Student: A leucine on a helix of RuvA, the Holliday junction branch migration subunit from Acinetobacter baumannii, sits in the site this nanobody is modelled to cover.

The target is: MIGCLIGEVFALEAPTVLLNVNGVGYEIDTPLSTFCQLQKGQKVTLWTHLVVREDAQQLYGFSDAQEKTIFRTLLKVNGVGPKMALGILSTLSVELLVHTIEHDDVNTLVKVPGVGKKTAERLMIELRDRFKTLAQGTSSAAALPQIQFVSNSPVAEAEAALQSLGYKPLEAQKAVAAVKADYTESADIIRAALKSMMK

The starting nanobody, numbered sequentially, is: QLQLVESGGGLVQAGGSLRLSCTASGSTVITGWFRQGPGKEREFVAVIIVFNDRTYYVDSVKGRFTISRDNAKNTLYLQMNSLKSEDTAVYYCAAIQNGPPFDFDYWGKGTRVTVSS

Predicted starting complex, target first:
């Protein structure tokens, strides 16, 4: 419905961004990874997801289109609402979440606020297959605004993704270089690099 | 009930440094700092995720402020360098023990930081 909003940051009150789009102020809830990149007066594009309930409408926004895709994937899991999905993305990031799912690390998931053991186990089961589908390319007609629309290299995308997780540029470059020969897709490179760095 | 006690506020000249501390009476999952300047709304400053030490900062303090923890003392710190008059505020320690992010259930009483020009 509302796929993105392009405007100027008018106000910030975590987790909510008030985005001025040509005189209309949109209230948009964001994960910490997006919120912390924003400052008043900044012109930005936020990738958005609209949740419509009987008496409420809520926008969720992301500076990274991959985070929007993962957010929407999380909402498909029974027991995962929008606040919990923001919590998962705020505490684990996309790349750490993928790693956690791949290694069956239920103990890490239950540390996320509001995630109990039953929800963590369902996340493990449901997300493993869904993440495989995302890693193998587009599975839906709604095209991801891909981070690669600004990059023509899976290696460069993987390095940028690791840096967005808080790794230093040299750490990201070394981790990606160690694994890049084995993989062609950025998602696979990211997962392999994270494995080598989280030991 | 979890209690949070801040300390370290005071008067400092622009360009100076201060270190804030916040001692928690129990375990936390997400903990951090908020501030409220004169006539302004309370705003996010920095937060740390306890179980993996991931940190987030508001853009206006990146490179100047550092959030950290001492696990043994259950104490949260905010090292504030290159202070500006715009950093003048009451600084609040906040924590989530359970519940979603940004639903900070526990707040300290605050410590005042005044940056003089």
């Amino acid at each position: 419905m509302i796929g993105c909003l392009i405007g100027e940051v008018f106000a910030l009150e975590a987790p909510t961004v008030l985005l001025n789009v040509n005189g209309v102020g949109y209230e948009i809830d964001t994960p910490l990874s997006t919120f912390c990149q924003l400052q008043k007066g900044q012109k930005v594009t936020l990738w958005t997801h609209l949740v419509v309930r009987e008496d409420a409408q809520q926008l969720y926004g992301f500076s990274d289109a991959q985070e929007k895709t993962i957010f929407r994937t999380l909402l498909k899991v029974n027991g995962v609402g929008p606040k919990m999905a923001l919590g998962i993305l705020s505490t684990l990031s996309v790349e750490l979440l993928v790693h956690t799912i791949e290694h069956d690390d239920v103990n890490t998931l239950v540390k996320v606020p509001g995630v109990g053991k039953k929800t963590a186990e369902r996340l493990m089961i449901e997300l493993r297959d869904r993440f495989k589908t995302l890693a193998q390319g587009t599975s839906s007609a709604a095209a991801l605004p891909q981070i690669q629309f600004v990059s023509n290299s899976p290696v460069a995308e993987a390095e940028a993704a690791l840096q967005s997780l808080g790794y230093k540029p040299l750490e990201a470059q070394k981790a990606v270089a160690a694994v890049k020969a084995d993989y062609t897709e950025s998602a696979d490179i990211i997962r392999a690099a994270l494995k080598s760095m989280m030991k | 009930q979890l209690q949070l006690v801040e300390s370290g506020g005071g008067l400092v000249q622009a360009g100076g440094s201060l270190r804030l501390s916040c001692t928690a009476s129990g375990s936390t999952v997400i903990t951090g700092w908020f501030r409220q300047g004169p006539g302004k709304e309370r705003e996010f400053v920095a937060v740390i995720i306890v179980f993996n030490d991931r940190t987030y900062y508001v853009d206006s303090v990146k490179g100047r402020f550092t959030i950290s923890r001492d696990n043994a003392k259950n104490t949260l710190y905010l090292q504030m360098n290159s202070l500006k008059s715009e950093d003048t505020a009451v600084y609040y320690c906040a924590a989530i023990q359970n519940g979603p992010p940004f639903d900070f259930d526990y707040w300290g009483k605050g410590t005042r930081v005044t940056v003089s020009s």

What surrounds that leucine?

Tutor: Target Leu32 meets binder Val47, Tyr56 and Phe102. Nearby, target Ser90 and Thr91 offer backbone hydrogen bonds. All structures and binding changes here come from a prediction model, not from measurement.

Student: In the first trial, is changing binder phenylalanine 102 to tyrosine likely to gain or lose affinity?

Tutor: Likely neither. Either ring rests against target Ala14, Pro15 and Leu32, and the hydroxyl finds no partner. The start remains the template, the best design so far.

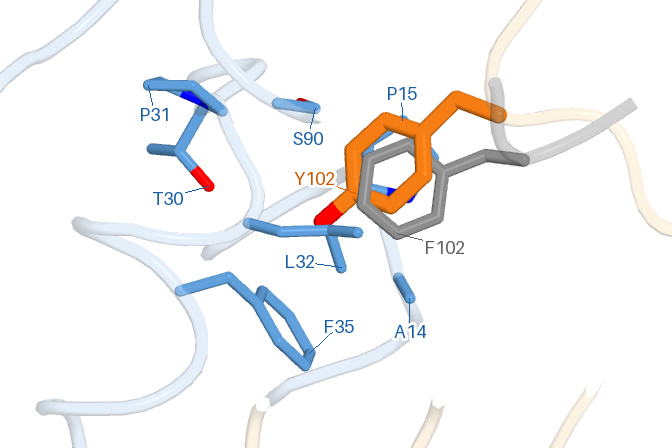
Phenylalanine 102 (gray) to tyrosine (orange), with target Ala14, Pro15 and Leu32 in blue. Here and below, any dashes link polar atoms that lie close in one sampled model; the text counts only contacts that most of the models share.

Student: Suppose we change proline 101 to methionine. What happens to binding?

Tutor: Probably very little. Methionine keeps proline's contacts with target Gly87 and Ser90 and reaches Leu32, to no evident benefit. Proline stays.

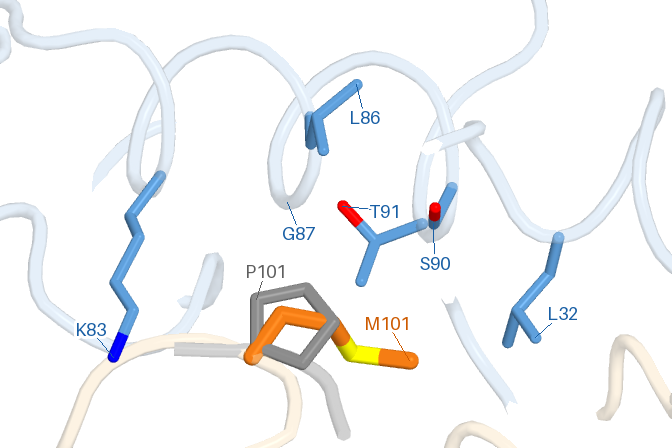
Proline 101 to methionine, near target Leu32, Gly87 and Ser90.

Student: Does isoleucine 30 to tyrosine help, hurt or do neither?

Tutor: It is predicted to help slightly. Tyrosine still touches target Pro113 and adds hydrogen bonds to the side chain and backbone of Thr91, which may explain the gain. It enters the template.

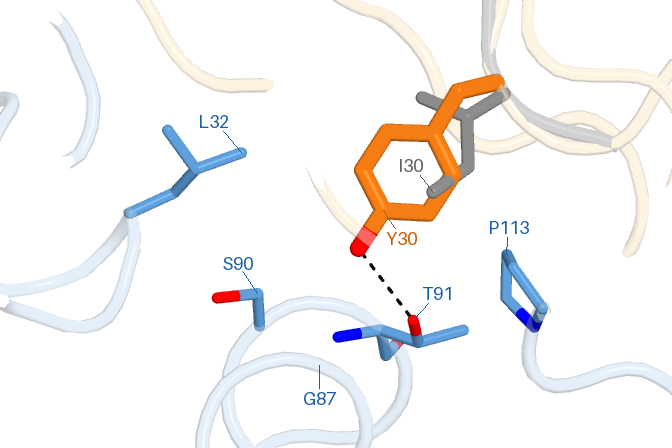
Isoleucine 30 to tyrosine, near target Thr91 and Pro113.

Student: Will the target be bound less tightly after asparagine 52 to phenylalanine?

Tutor: Probably so, the model suggests. The ring lies against target Thr91, Leu92, Leu96 and Thr108 but lacks asparagine's hydrogen bond to the Thr91 backbone. Binder Phe51 also loses contacts, so the neighbouring rings may compete for room. Asparagine stays.

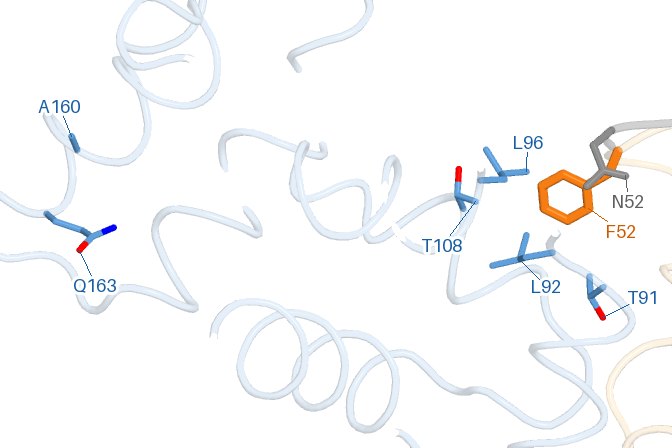
Asparagine 52 to phenylalanine, near target Thr91, Leu92 and Leu96.

Student: Does binding rise with isoleucine 49 to valine, isoleucine 96 to valine, glycine 99 to asparagine and phenylalanine 102 to tyrosine together?

Tutor: Yes, predicted binding rises, and all four join the template. The pose shifts, and binder Tyr102 now also reaches target Thr30, Pro31 and Ser90, hydrogen bonding to the Thr30 backbone. Binder Val49 still meets target Thr91, while position 96 leaves target Pro113 and position 99 loses its backbone bond to target Gly114. No single change can take the credit.

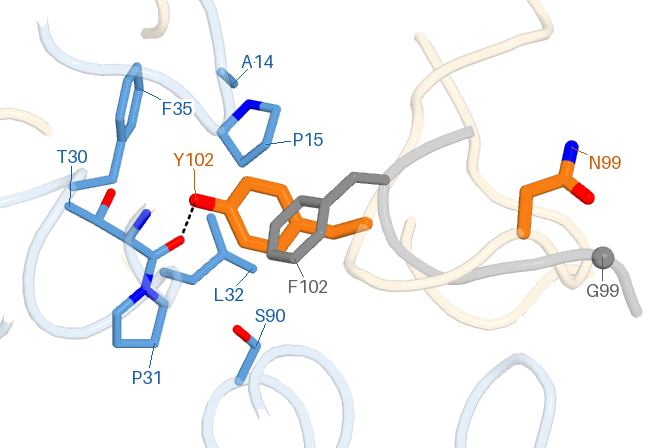
Phenylalanine 102 to tyrosine and glycine 99 to asparagine, with target Pro15, Thr30 and Leu32.

Student: Does aspartate 103 to tyrosine make the association less stable?

Tutor: No, modelled stability is about the same. Aspartate has no steady partner, whereas tyrosine touches target Pro15, but binder Asn52 loses its hydrogen bond. The template stands.

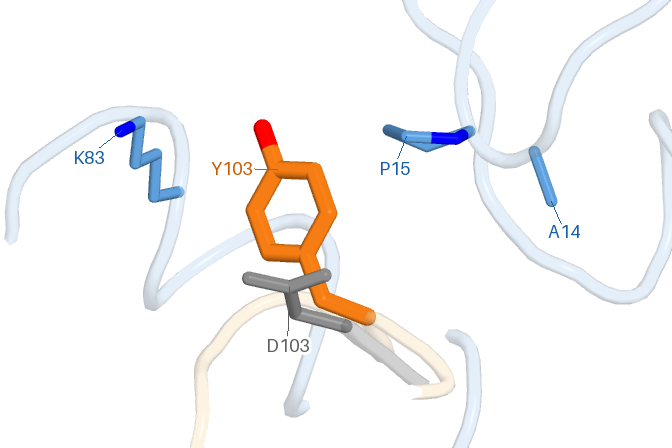
Aspartate 103 to tyrosine, near target Ala14, Pro15 and Lys83.

Student: Is affinity gained or lost with valine 49 to leucine, phenylalanine 51 to aspartate, asparagine 98 to tryptophan and proline 101 to aspartate?

Tutor: Likely lost, by a wide margin, so none is kept. No reliable pose emerges to explain why. Charges replacing binder Phe51 and Pro101 may spoil their nonpolar contacts, but any of the changes could contribute.

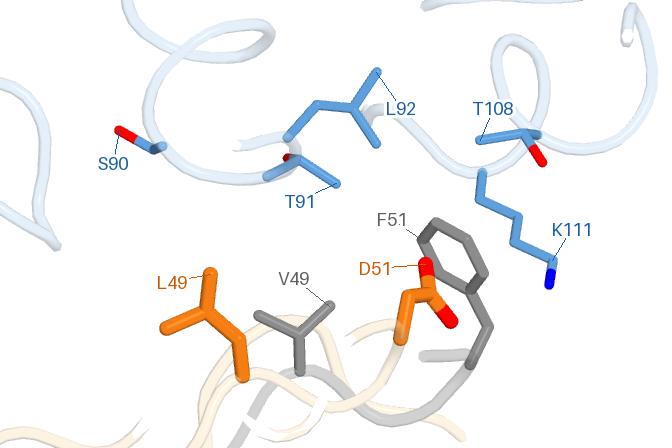
Phenylalanine 51 to aspartate and valine 49 to leucine, with target Thr91, Thr108 and Lys111.

Student: What would phenylalanine 51 to tyrosine do to binding?

Tutor: It would be expected to weaken it. Tyrosine gains hydrogen bonds to target Thr108 and the Lys199 backbone, yet it and binder Tyr30 both stop nestling against target Thr91. The polar bonds apparently cannot repay the disturbed fit, so phenylalanine stays.

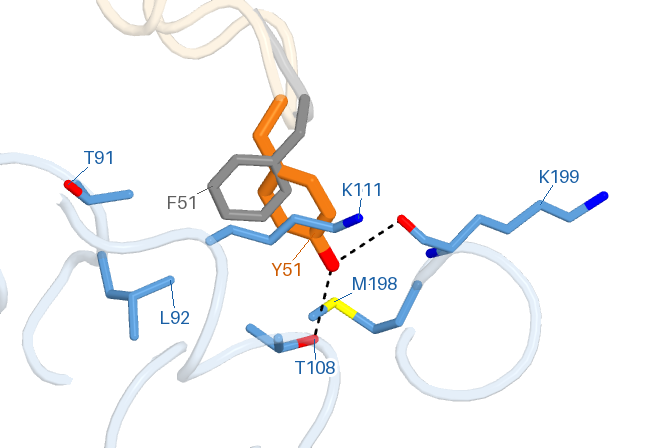
Phenylalanine 51 to tyrosine, near target Thr91, Thr108 and Lys199.

Student: How would you rate tyrosine 56 to isoleucine?

Tutor: It hurts predicted binding. Isoleucine retains target Leu32 and Cys36 but gives up Ser33 and the hydrogen bond to the Ser90 backbone. Spanning both helices seems to need tyrosine's reach, and the template keeps it.

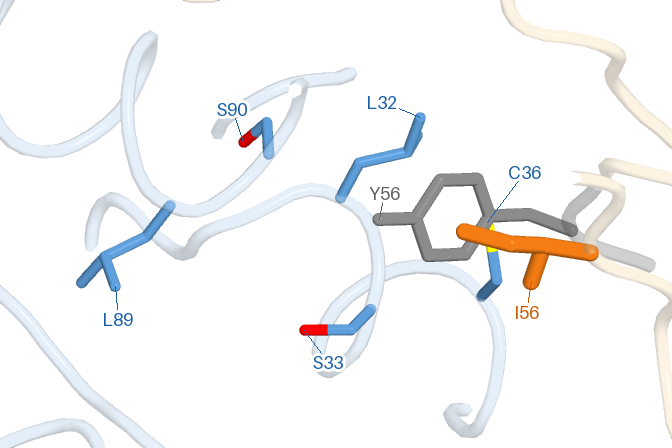
Tyrosine 56 to isoleucine, near target Leu32, Cys36 and Ser90.

Student: Is the target held less tightly after tyrosine 30 to isoleucine?

Tutor: No, more tightly in the model, so isoleucine returns to the template. It touches target Leu32 and Thr91 without tyrosine's hydrogen bonds, and binder Asn98 gains a backbone bond to target Gly114. The preference has reversed, perhaps because the shifted pose suits a smaller side chain.

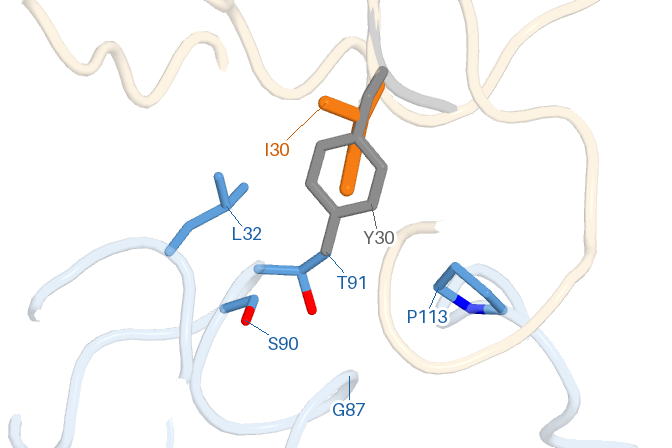
Tyrosine 30 to isoleucine, near target Leu32 and Thr91.

Student: Does binding rise after asparagine 98 to aspartate?

Tutor: No, it is predicted to stay flat. Aspartate still hydrogen bonds to the backbone of target Gly114, though the bond between the two backbones goes. Asparagine stays.

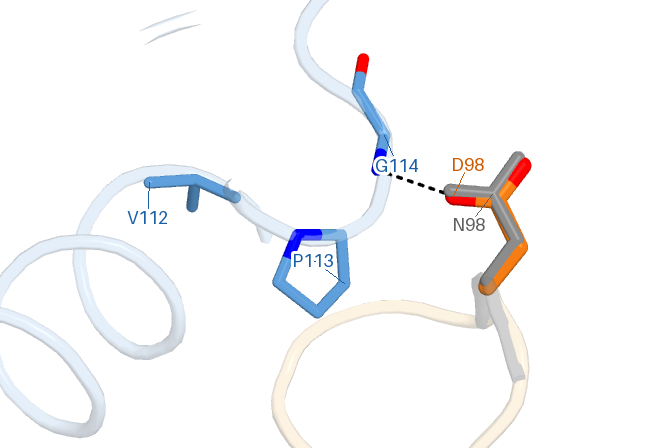
Asparagine 98 to aspartate, near target Pro113 and Gly114.

Student: Does proline 101 to arginine destabilize the complex?

Tutor: Yes, computed stability falls. Arginine forms a salt bridge with target Asp29 and a hydrogen bond with Thr16, but leaves Leu86, and binder Asn98 and Pro100 lose contacts too. Since methionine is tolerated in the earlier template, arginine's new partners may be pulling the loop out of place. Proline stays.

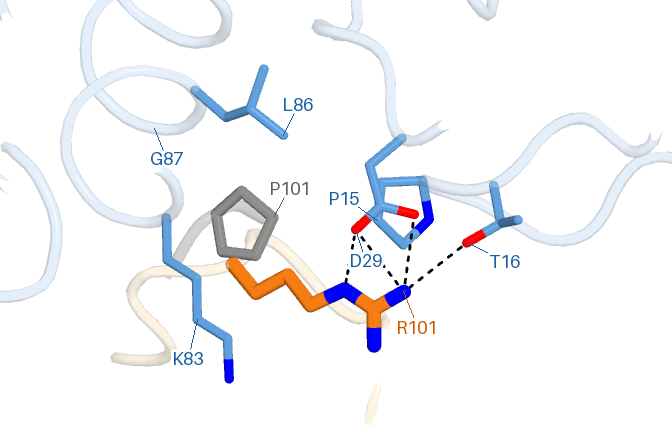
Proline 101 to arginine, near target Thr16, Asp29 and Leu86.

Student: Would valine 49 to isoleucine gain or lose affinity?

Tutor: Affinity is expected to hold. Both branched side chains sit against target Thr91, which apparently leaves room for the extra carbon. The template keeps valine.

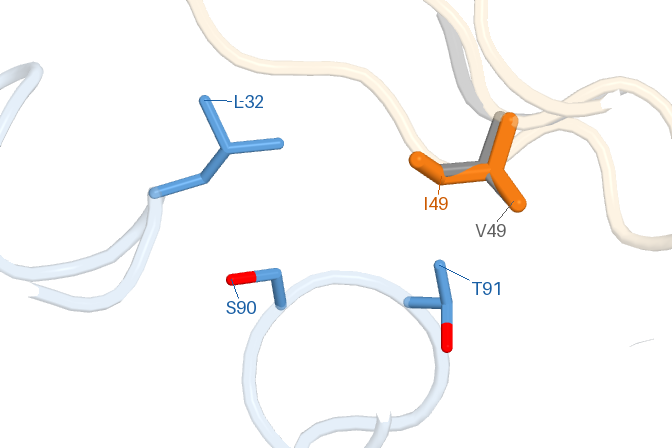
Valine 49 to isoleucine, near target Leu32 and Thr91.

Student: Suppose we combine valine 29 to threonine, asparagine 52 to aspartate, asparagine 98 to aspartate and asparagine 99 to glycine. What happens?

Tutor: Predicted binding hardly moves, and none is kept. Binder Thr29 still meets target Pro113, which Asp98 and Gly99 only graze, and binder Asp52 touches target Leu96. Hydrogen bonds to the target backbone at Ser90, Thr91 and Gly114 disappear. They may be dispensable, or offset by new contacts from binder Phe51 to target Leu96 and Arg191.

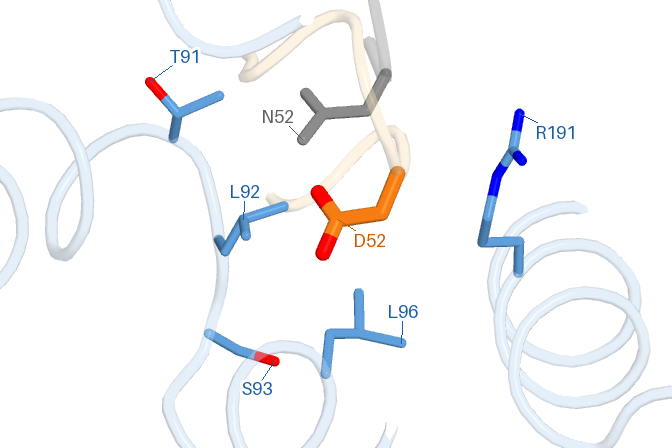
Asparagine 52 to aspartate, with target Thr91, Leu96 and Arg191.

Student: Is tyrosine 102 to leucine helpful, harmful or neutral?

Tutor: Harmful, by prediction. Leucine keeps target Pro15, Pro31 and Leu32 but loses Ser90 and Thr30, including the hydrogen bond. This patch seems to prefer a longer, aromatic side chain, so tyrosine stays.

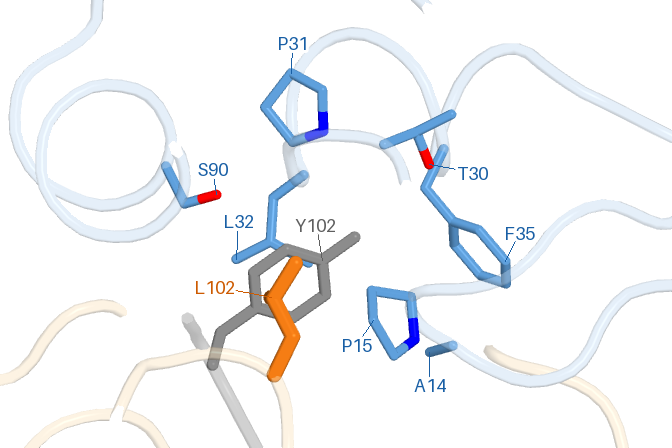
Tyrosine 102 to leucine, near target Thr30, Leu32 and Ser90.

Student: Will the target be bound less tightly after valine 49 to tyrosine?

Tutor: Yes, far less tightly in the model, so valine stays. There is no trustworthy pose to inspect, but a large ring plausibly cannot fit where valine meets target Thr91.

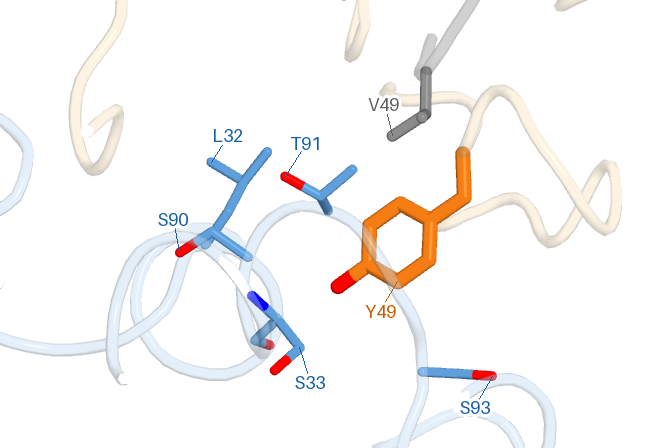
Valine 49 to tyrosine, with target Leu32, Ser90 and Thr91.

Student: Which design is best overall?

Tutor: The one carrying isoleucine 49 to valine, isoleucine 96 to valine, glycine 99 to asparagine and phenylalanine 102 to tyrosine. It is predicted to bind far better than the start, with a confidently modelled interface.

Its sequence is: QLQLVESGGGLVQAGGSLRLSCTASGSTVITGWFRQGPGKEREFVAVIVVFNDRTYYVDSVKGRFTISRDNAKNTLYLQMNSLKSEDTAVYYCAAVQNNPPYDFDYWGKGTRVTVSS

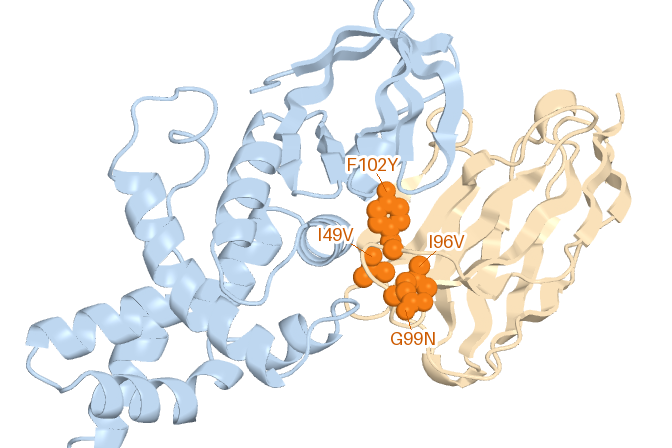
The final complex, with the target pale blue, the binder pale orange and side chains that differ from the start as orange spheres.

Student: So what does this target want from a binder?

Tutor: The predictions favor tyrosines at binder positions 56 and 102, both lying against target Leu32 and reaching the target's backbone. Around target Thr91 they favor nonpolar side chains: valine or isoleucine at 49, phenylalanine at 51 and, in the final pose, isoleucine at 30. Binder Pro101 suits the patch formed by target Pro15, Lys83 and Leu86, while binder positions 29, 98 and 103 look more tolerant.

They disfavor a bulky ring at 49 and probably at 52, a hydroxyl on the ring at 51, arginine at 101, and smaller aliphatic replacements for either tyrosine. An added hydrogen bond or salt bridge is not expected to help if it unsettles the surrounding fit.